Student: An arginine on one of the target's strands faces both antibody chains. What are we looking at?

Tutor: An ArsR family transcriptional regulator from Candidatus Nanopusillus sp., possibly one domain of it, and an antibody Fv. All structures and outcomes here are computed, not measured.

Student: The target sequence is MVRDLIMNILEEKREITLNELVKASKLHYGVLKRIIENLVMEGKVEIERKKNVHKQKKYELIVKLVT

The starting Fv is VH: EVKLEESGGGLVQPGGSMKLSCVASGFTVGKRSVNWVRQSPEKGLEWVAEILPLSSDPGTHYAESVKGRFTISRDDSKSSVYLQMNNLRPEDTGIYYCTRRILFKFDYWGQGTLVTVSA VL: DIVLTQSPASLAVSLGQRATISCRASESLDNDLYIQLNWFQQKPGQPPKLLIYSASDLSSGVPARFSGSGSGTDFSLNIHPMEEDDIAMYFCQQQSDYPFTFGGGTKLEIK

Modelled complex:
Amino acid sequence: MVRDLIMNILEEKREITLNELVKASKLHYGVLKRIIENLVMEGKVEIERKKNVHKQKKYELIVKLVT
Amino acid sequence: EVKLEESGGGLVQPGGSMKLSCVASGFTVGKRSVNWVRQSPEKGLEWVAEILPLSSDPGTHYAESVKGRFTISRDDSKSSVYLQMNNLRPEDTGIYYCTRRILFKFDYWGQGTLVTVSA
Amino acid sequence: DIVLTQSPASLAVSLGQRATISCRASESLDNDLYIQLNWFQQKPGQPPKLLIYSASDLSSGVPARFSGSGSGTDFSLNIHPMEEDDIAMYFCQQQSDYPFTFGGGTKLEIK
């Protein structure tokens, strides 16, 4: 199950940047976005804004497992 | 079903204080971002304040125009979010909405409570 | 602060035709998978209602005649076919950076 892949990555890493999760899962954006949205609605995952000191983006998006 | 209901608005003189309440059902207020957004004819829709889930740092954010005067707070036992408004000004007049943020969208809104700051 | 500029301020469209509303951001709203631009509808005496999130994603229960497009700084809301129920104010909104900001609104009417 694709959802199980995402959960396995998060259980191993506890938190990961959204960019790294895209790379690690190799999923199409639409599929990954939908899975993340469902996990957030279920209260199993959060996305946080973390300020980016390197200026490529104002914020890094961090996907976190909720425990 | 997710519901939000604001109360506590009314008429107040400049320099006065007022506390707004937002009673939520259908979700745990400590686990989601809850925000106040106000609306006036002069300034349109204007985000005011946010309270984030309990483990967040920082846990609150404010619009610059209200910093130091407004305080957002939460009482999980009453499923409520509050906005304490001090040193009110005529430009604070408007309809105040309580809205839930999930991910990057305001998905549920209350009906609003009117605040009028006038001499 | 991120400024959102909506155009036009007012628009009249014949029933069955296409309405197009534009929103331009003062900086890019893209962030990885998320384009942090939303569209709201507001009818008199009601709170804003979420129509579109992430530039193009349709909110639950919103009719398919609403669609959103764009990325970076330039965004559009389309309504086709235009119906009487669509008479309202429309606002774009960003959540890329604090403070979260709204466009000035577009009044949509039947021609």

Tutor: Numbering runs sequentially along each chain. Binder residues are marked heavy or light; the others, like that arginine, R49, are the target's.

Student: The first round makes heavy I102->M, light S96->Y and light D97->V. The isoleucine rests on V40 and M41, the serine grazes R49 and Y59, and the aspartate pairs with K58 and hydrogen-bonds to Y59. Is binding predicted to improve?

Tutor: No, predicted binding is far worse, with no reliable pose. Valine cannot replace the aspartate's polar bonds, which may contribute.

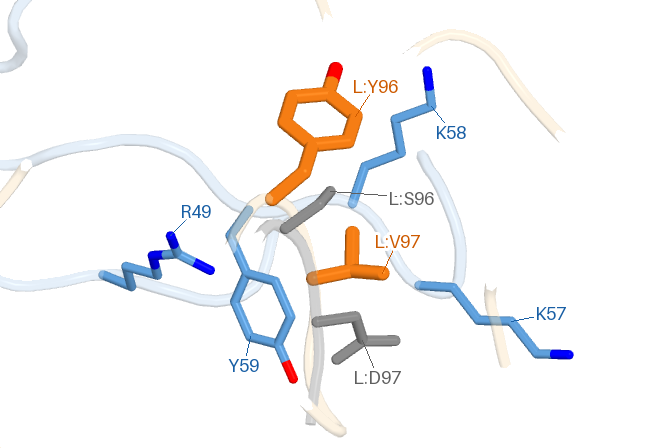
Light D97->V and S96->Y near R49, K57, K58 and Y59, with old side chains gray, new ones orange and target residues blue. Each close-up shows one of several predicted models, with close polar atoms joined by dashes; the text goes by what most predictions agree on, which may be fewer bonds.

Student: Next are heavy R101->E, light S96->G and light Y98->M. The arginine sits near the like-charged R49; the others skim R49 and Y59. Should we expect a gain?

Tutor: No, the prediction is about neutral. Heavy E101 forms a salt bridge with R49, but heavy K105 loses its bridge to E37, perhaps offsetting it.

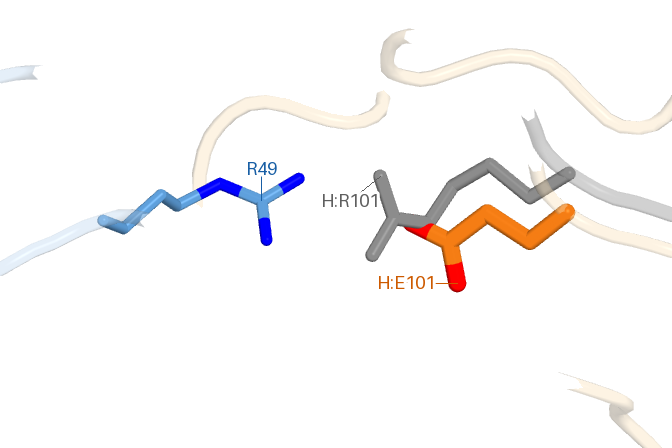
Heavy R101->E beside R49.

Student: Take heavy L103->H, light Y53->M and light D97->L. The leucine lies against E37, V40 and I47, the framework tyrosine hydrogen-bonds to E37, and the aspartate holds K58 and Y59. Likely stickier?

Tutor: No, likely far less sticky, and no dependable pose emerges. Histidine may be too polar for V40 and I47, though two polar anchors go as well.

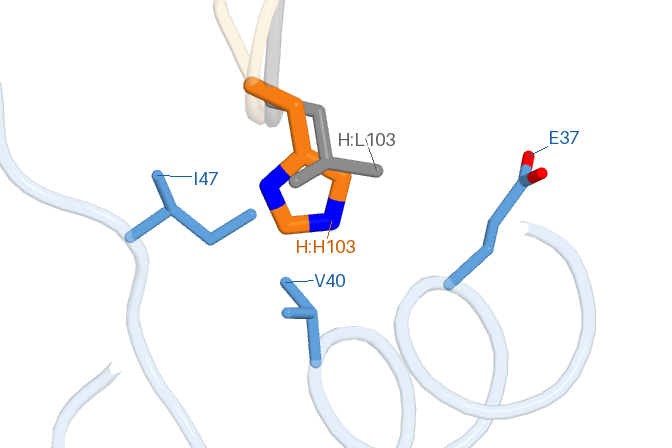
Heavy L103->H, laid onto the baseline pose, near E37, V40 and I47.

Student: Now light Y34->H, S54->L and S96->D. The tyrosine covers L18, K33 and I47, light S54 hydrogen-bonds to K33, and light S96 hardly touches anything. The predicted effect?

Tutor: Decline. Light D96 gains a backbone hydrogen bond with R49, but the histidine packs only on L61 and the leucine cannot bond to K33. Loosening around K33 plausibly hurts.

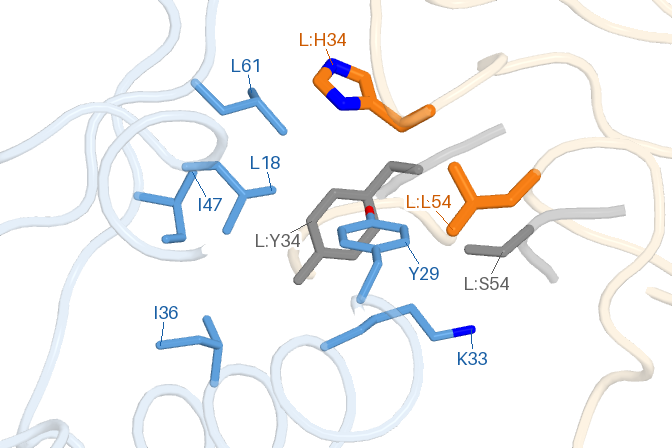
Light Y34->H and S54->L near L18, K33, I47 and L61.

Student: Consider heavy L103->R, light S96->T and light F100->V. The leucine contacts E37, V40 and I47, the serine is peripheral, and the phenylalanine leans on R49. Is the model better attached?

Tutor: No, it is predicted to attach far less well, without a credible pose. Putting charge against V40 and I47 could be costly, as could removing the ring from R49.

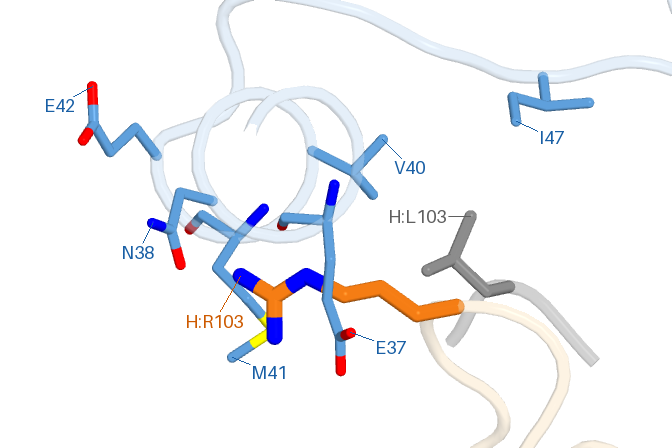
Heavy L103->R, laid onto the baseline pose, near E37, V40, M41 and I47.

Student: What about light L33->I, Q95->L and S96->E? The leucine nestles among L18, V22, Y29, L32 and K33, the glutamine's backbone bonds to R49, and the serine brushes R49 and Y59. Does predicted binding rise?

Tutor: No, it stays about the same. Isoleucine keeps those neighbors, and the backbone bond survives the side-chain swap. Light E96 pairs with K57, but light D97 loses its bond to Y59, possibly an even trade.

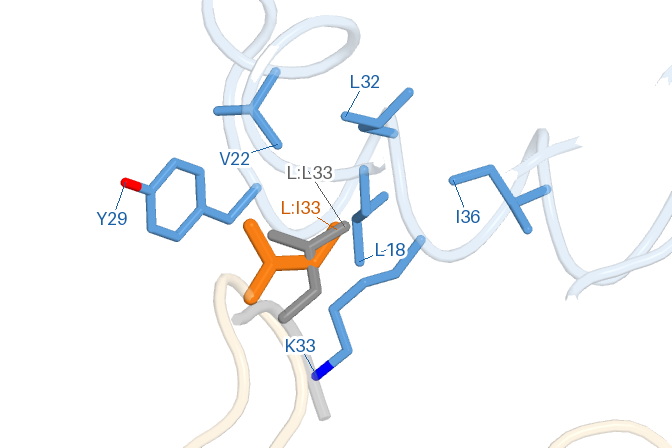
Light L33->I among L18, V22, Y29, L32 and K33.

Student: Then heavy R100->G, light S96->P and light F100->S. The arginine just reaches M41, the serine skims R49 and Y59, and the phenylalanine lies on R49. Is a gain predicted?

Tutor: No, a large loss, with no trustworthy pose. The ring on R49 is gone again, and glycine and proline may also reshape their loops.

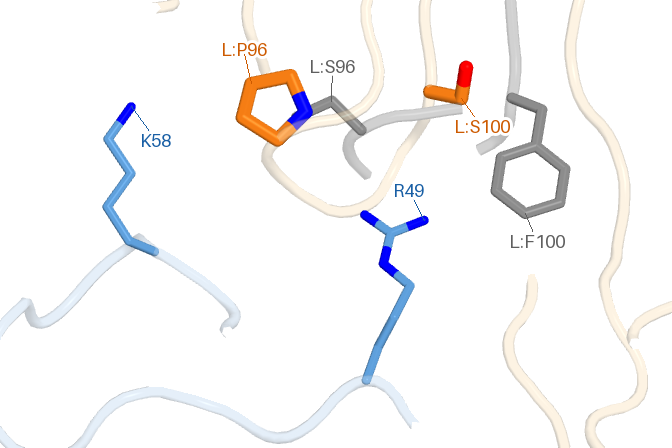
Light S96->P and F100->S near R49 and K58.

Student: Try heavy P53->L, light N31->Q and light S96->Y. The proline has no stable contact, the asparagine touches L61, and the serine grazes R49 and Y59. Likely stickier?

Tutor: Yes, likely stickier, and this becomes the baseline. Heavy L53 meets E46, light Q31 keeps L61 while packing on Y59 and bonding to its backbone, and light Y96 lies against K58. Longer side chains seem to fill gaps, though none can be credited alone. That tyrosine also appears in round one, so its company evidently matters.

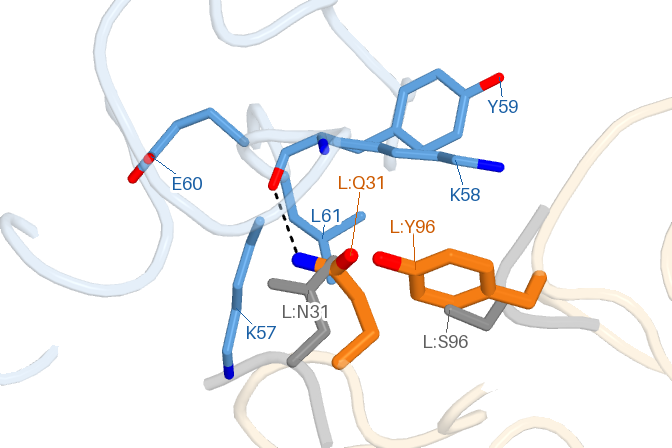
Light N31->Q and S96->Y near K58, Y59 and L61.

Student: From there, heavy L53->K, light E27->Q and light D30->E. The leucine touches E46, the glutamate pairs with K58, and the aspartate skims K57. A verdict on the prediction?

Tutor: Decline. Heavy K53 gains a salt bridge to E46, but neither changed light residue holds a contact, and light Q31 and Y96 release Y59 and K58. Those losses probably outweigh the new pair.

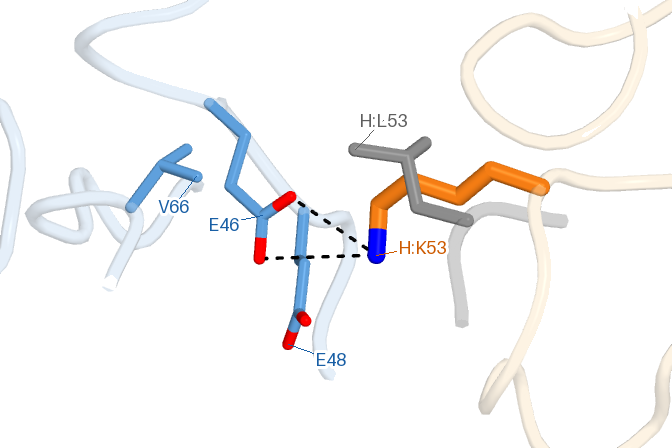
Heavy L53->K near E46, E48 and V66.

Student: Next, light D32->N, Y34->Q and D57->Y. The first touches L61, the second spans L18, K33, I47 and L61, and the third pairs with K33 near the like-charged E37. Better attachment expected?

Tutor: No, weaker attachment is expected. All three replacements barely reach the target. Losing both the broad ring and the charge facing K33 is a plausible cause.

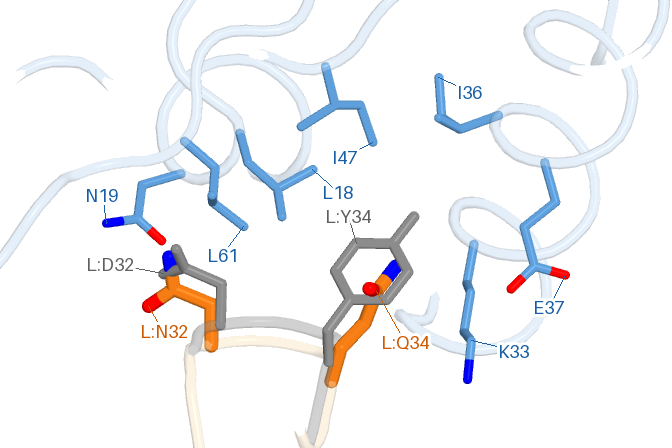
Light Y34->Q and D32->N near L18, K33, I47 and L61.

Student: Now heavy R32->K, heavy L53->S and light Y98->F. The arginine bonds to the backbone of V40 and M41, the leucine meets E46, and the tyrosine skims R49 and Y59. Does predicted binding go up?

Tutor: No, it holds about level. Lysine drops the backbone bonds, while heavy S53 and S55 hydrogen-bond to E46, perhaps compensating. The phenylalanine stays marginal.

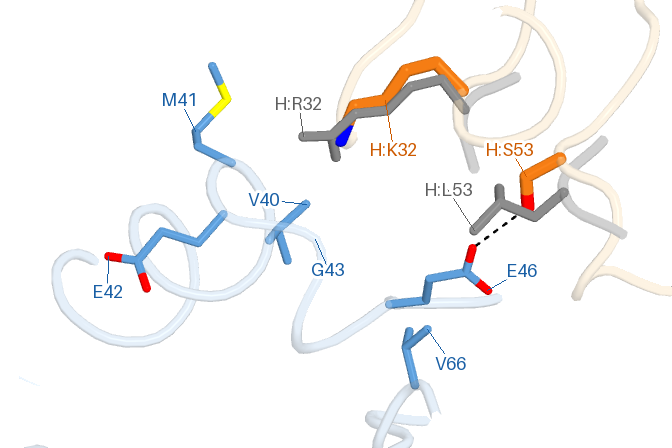
Heavy R32->K and L53->S near V40, M41, G43 and E46.

Student: And heavy R32->I, light Q36->Y and light Y98->T? The arginine holds that same backbone; the others brush R49, the tyrosine also Y59. Should we expect a gain?

Tutor: No, a loss is predicted. Light Y36 packs on R49 and bonds to it, but heavy I32 and light T98 make no lasting contact, and light E27 loses K58. Apparently, extra contact with R49 cannot cover these losses.

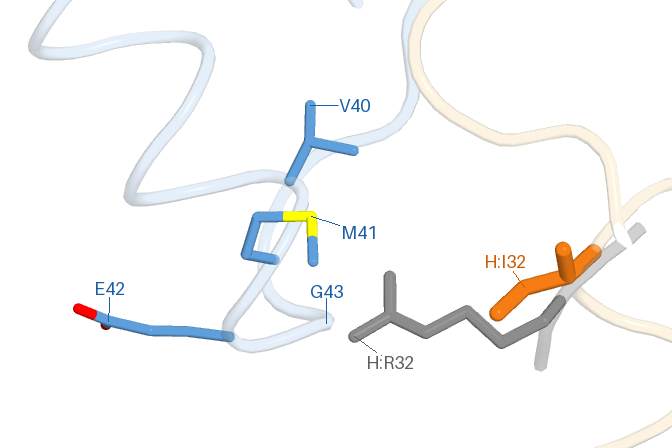
Heavy R32->I near V40, M41, E42 and G43.

Student: Take heavy L103->I, light D32->L and light L33->I. They touch, respectively, E37, V40 and I47; L61; and L18, Y29, L32 and K33. Likely stickier?

Tutor: No, likely unchanged. Heavy I103 keeps E37 and V40, light L32 settles on L18 and N19, and light I33 keeps its neighbors. Both isoleucines presumably preserve enough nonpolar packing.

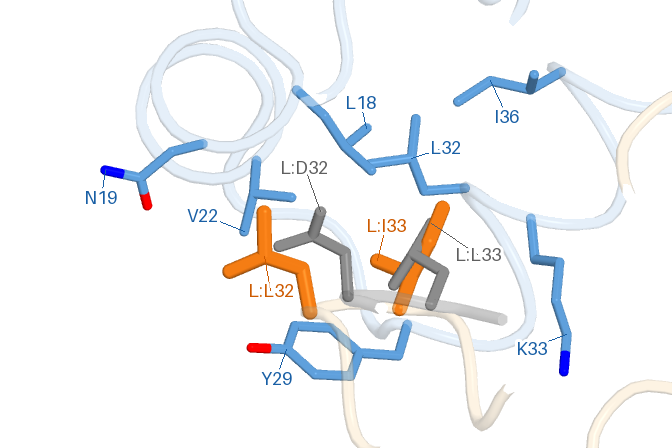
Light L33->I and D32->L near L18, N19, Y29 and K33.

Student: Then heavy P58->G, heavy K105->R and light L33->I. Neither heavy residue has a steady contact in this baseline; the leucine touches L18, Y29, L32 and K33. The prediction?

Tutor: Improvement, and all three carry forward. Heavy R105 forms a salt bridge with E37, light I33 keeps all but L32, and the glycine stays clear of the target. Arginine's longer reach is a reasonable explanation, though a loop effect from glycine remains possible.

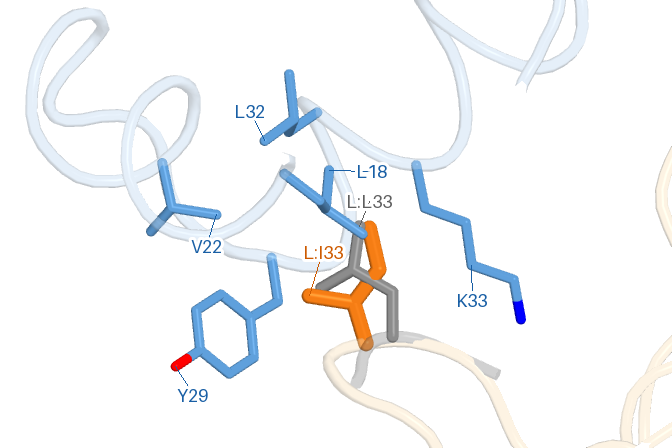
Light L33->I near L18, Y29, L32 and K33.

Student: Now light Y34->R, D57->N and Y96->F. The first spans L18, K33, I47 and L61, the second pairs with K33, and the third rests on K58. Is it predicted to attach better?

Tutor: No, far less well. The arginine retains only L61, the asparagine loses K33, the phenylalanine barely reaches K58, and heavy R105 lets go of E37. Adding positive charge and removing negative charge near K33 probably hurts.

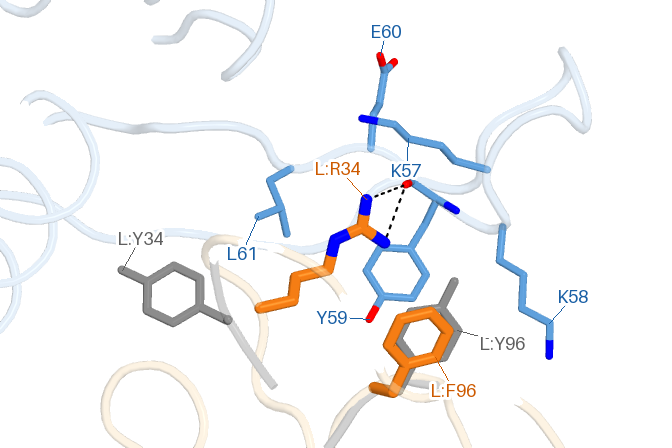
Light Y34->R and Y96->F near K58, Y59 and L61, with the old binder laid onto the new pose.

Student: Which design comes out best?

Tutor: Round fourteen's, with a confidently modelled interface and better predicted binding than the start. It carries heavy P53->L, P58->G and K105->R, and light N31->Q, L33->I and S96->Y.

Its sequence is VH: EVKLEESGGGLVQPGGSMKLSCVASGFTVGKRSVNWVRQSPEKGLEWVAEILLLSSDGGTHYAESVKGRFTISRDDSKSSVYLQMNNLRPEDTGIYYCTRRILFRFDYWGQGTLVTVSA VL: DIVLTQSPASLAVSLGQRATISCRASESLDQDIYIQLNWFQQKPGQPPKLLIYSASDLSSGVPARFSGSGSGTDFSLNIHPMEEDDIAMYFCQQQYDYPFTFGGGTKLEIK

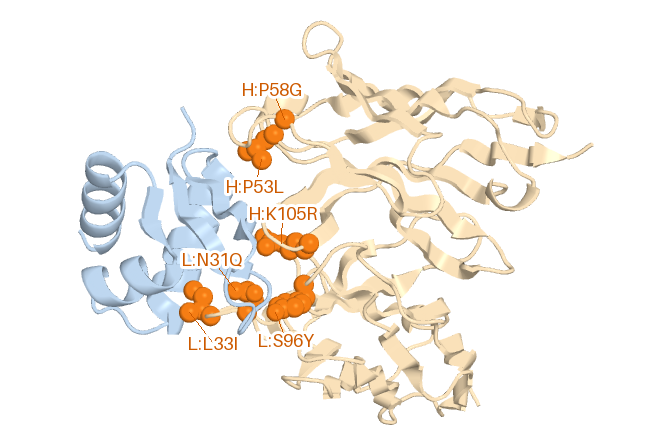
The final complex, target pale blue and binder pale orange, with side chains that differ from the start as orange spheres.

Student: So what does this target want?

Tutor: The predictions favor nonpolar side chains at heavy 102 and 103 against V40, M41 and I47, and leucine or isoleucine at light 33 beside L18 and Y29. They favor rings at light 34, spanning L18 to L61, and at light 100 and heavy 104 against R49, with light Q31 and Y96 reaching Y59 and K58.

Around that packing, they favor acids at light 27 and 97 for K58 and light 57 for K33, and arginine at heavy 105 for E37. They disfavor polar or charged replacements at heavy 103, losing the ring at light 34 or 100, and stripping those acids. Since changes always come in threes, each preference is an inference, and a new salt bridge does not guarantee a predicted gain.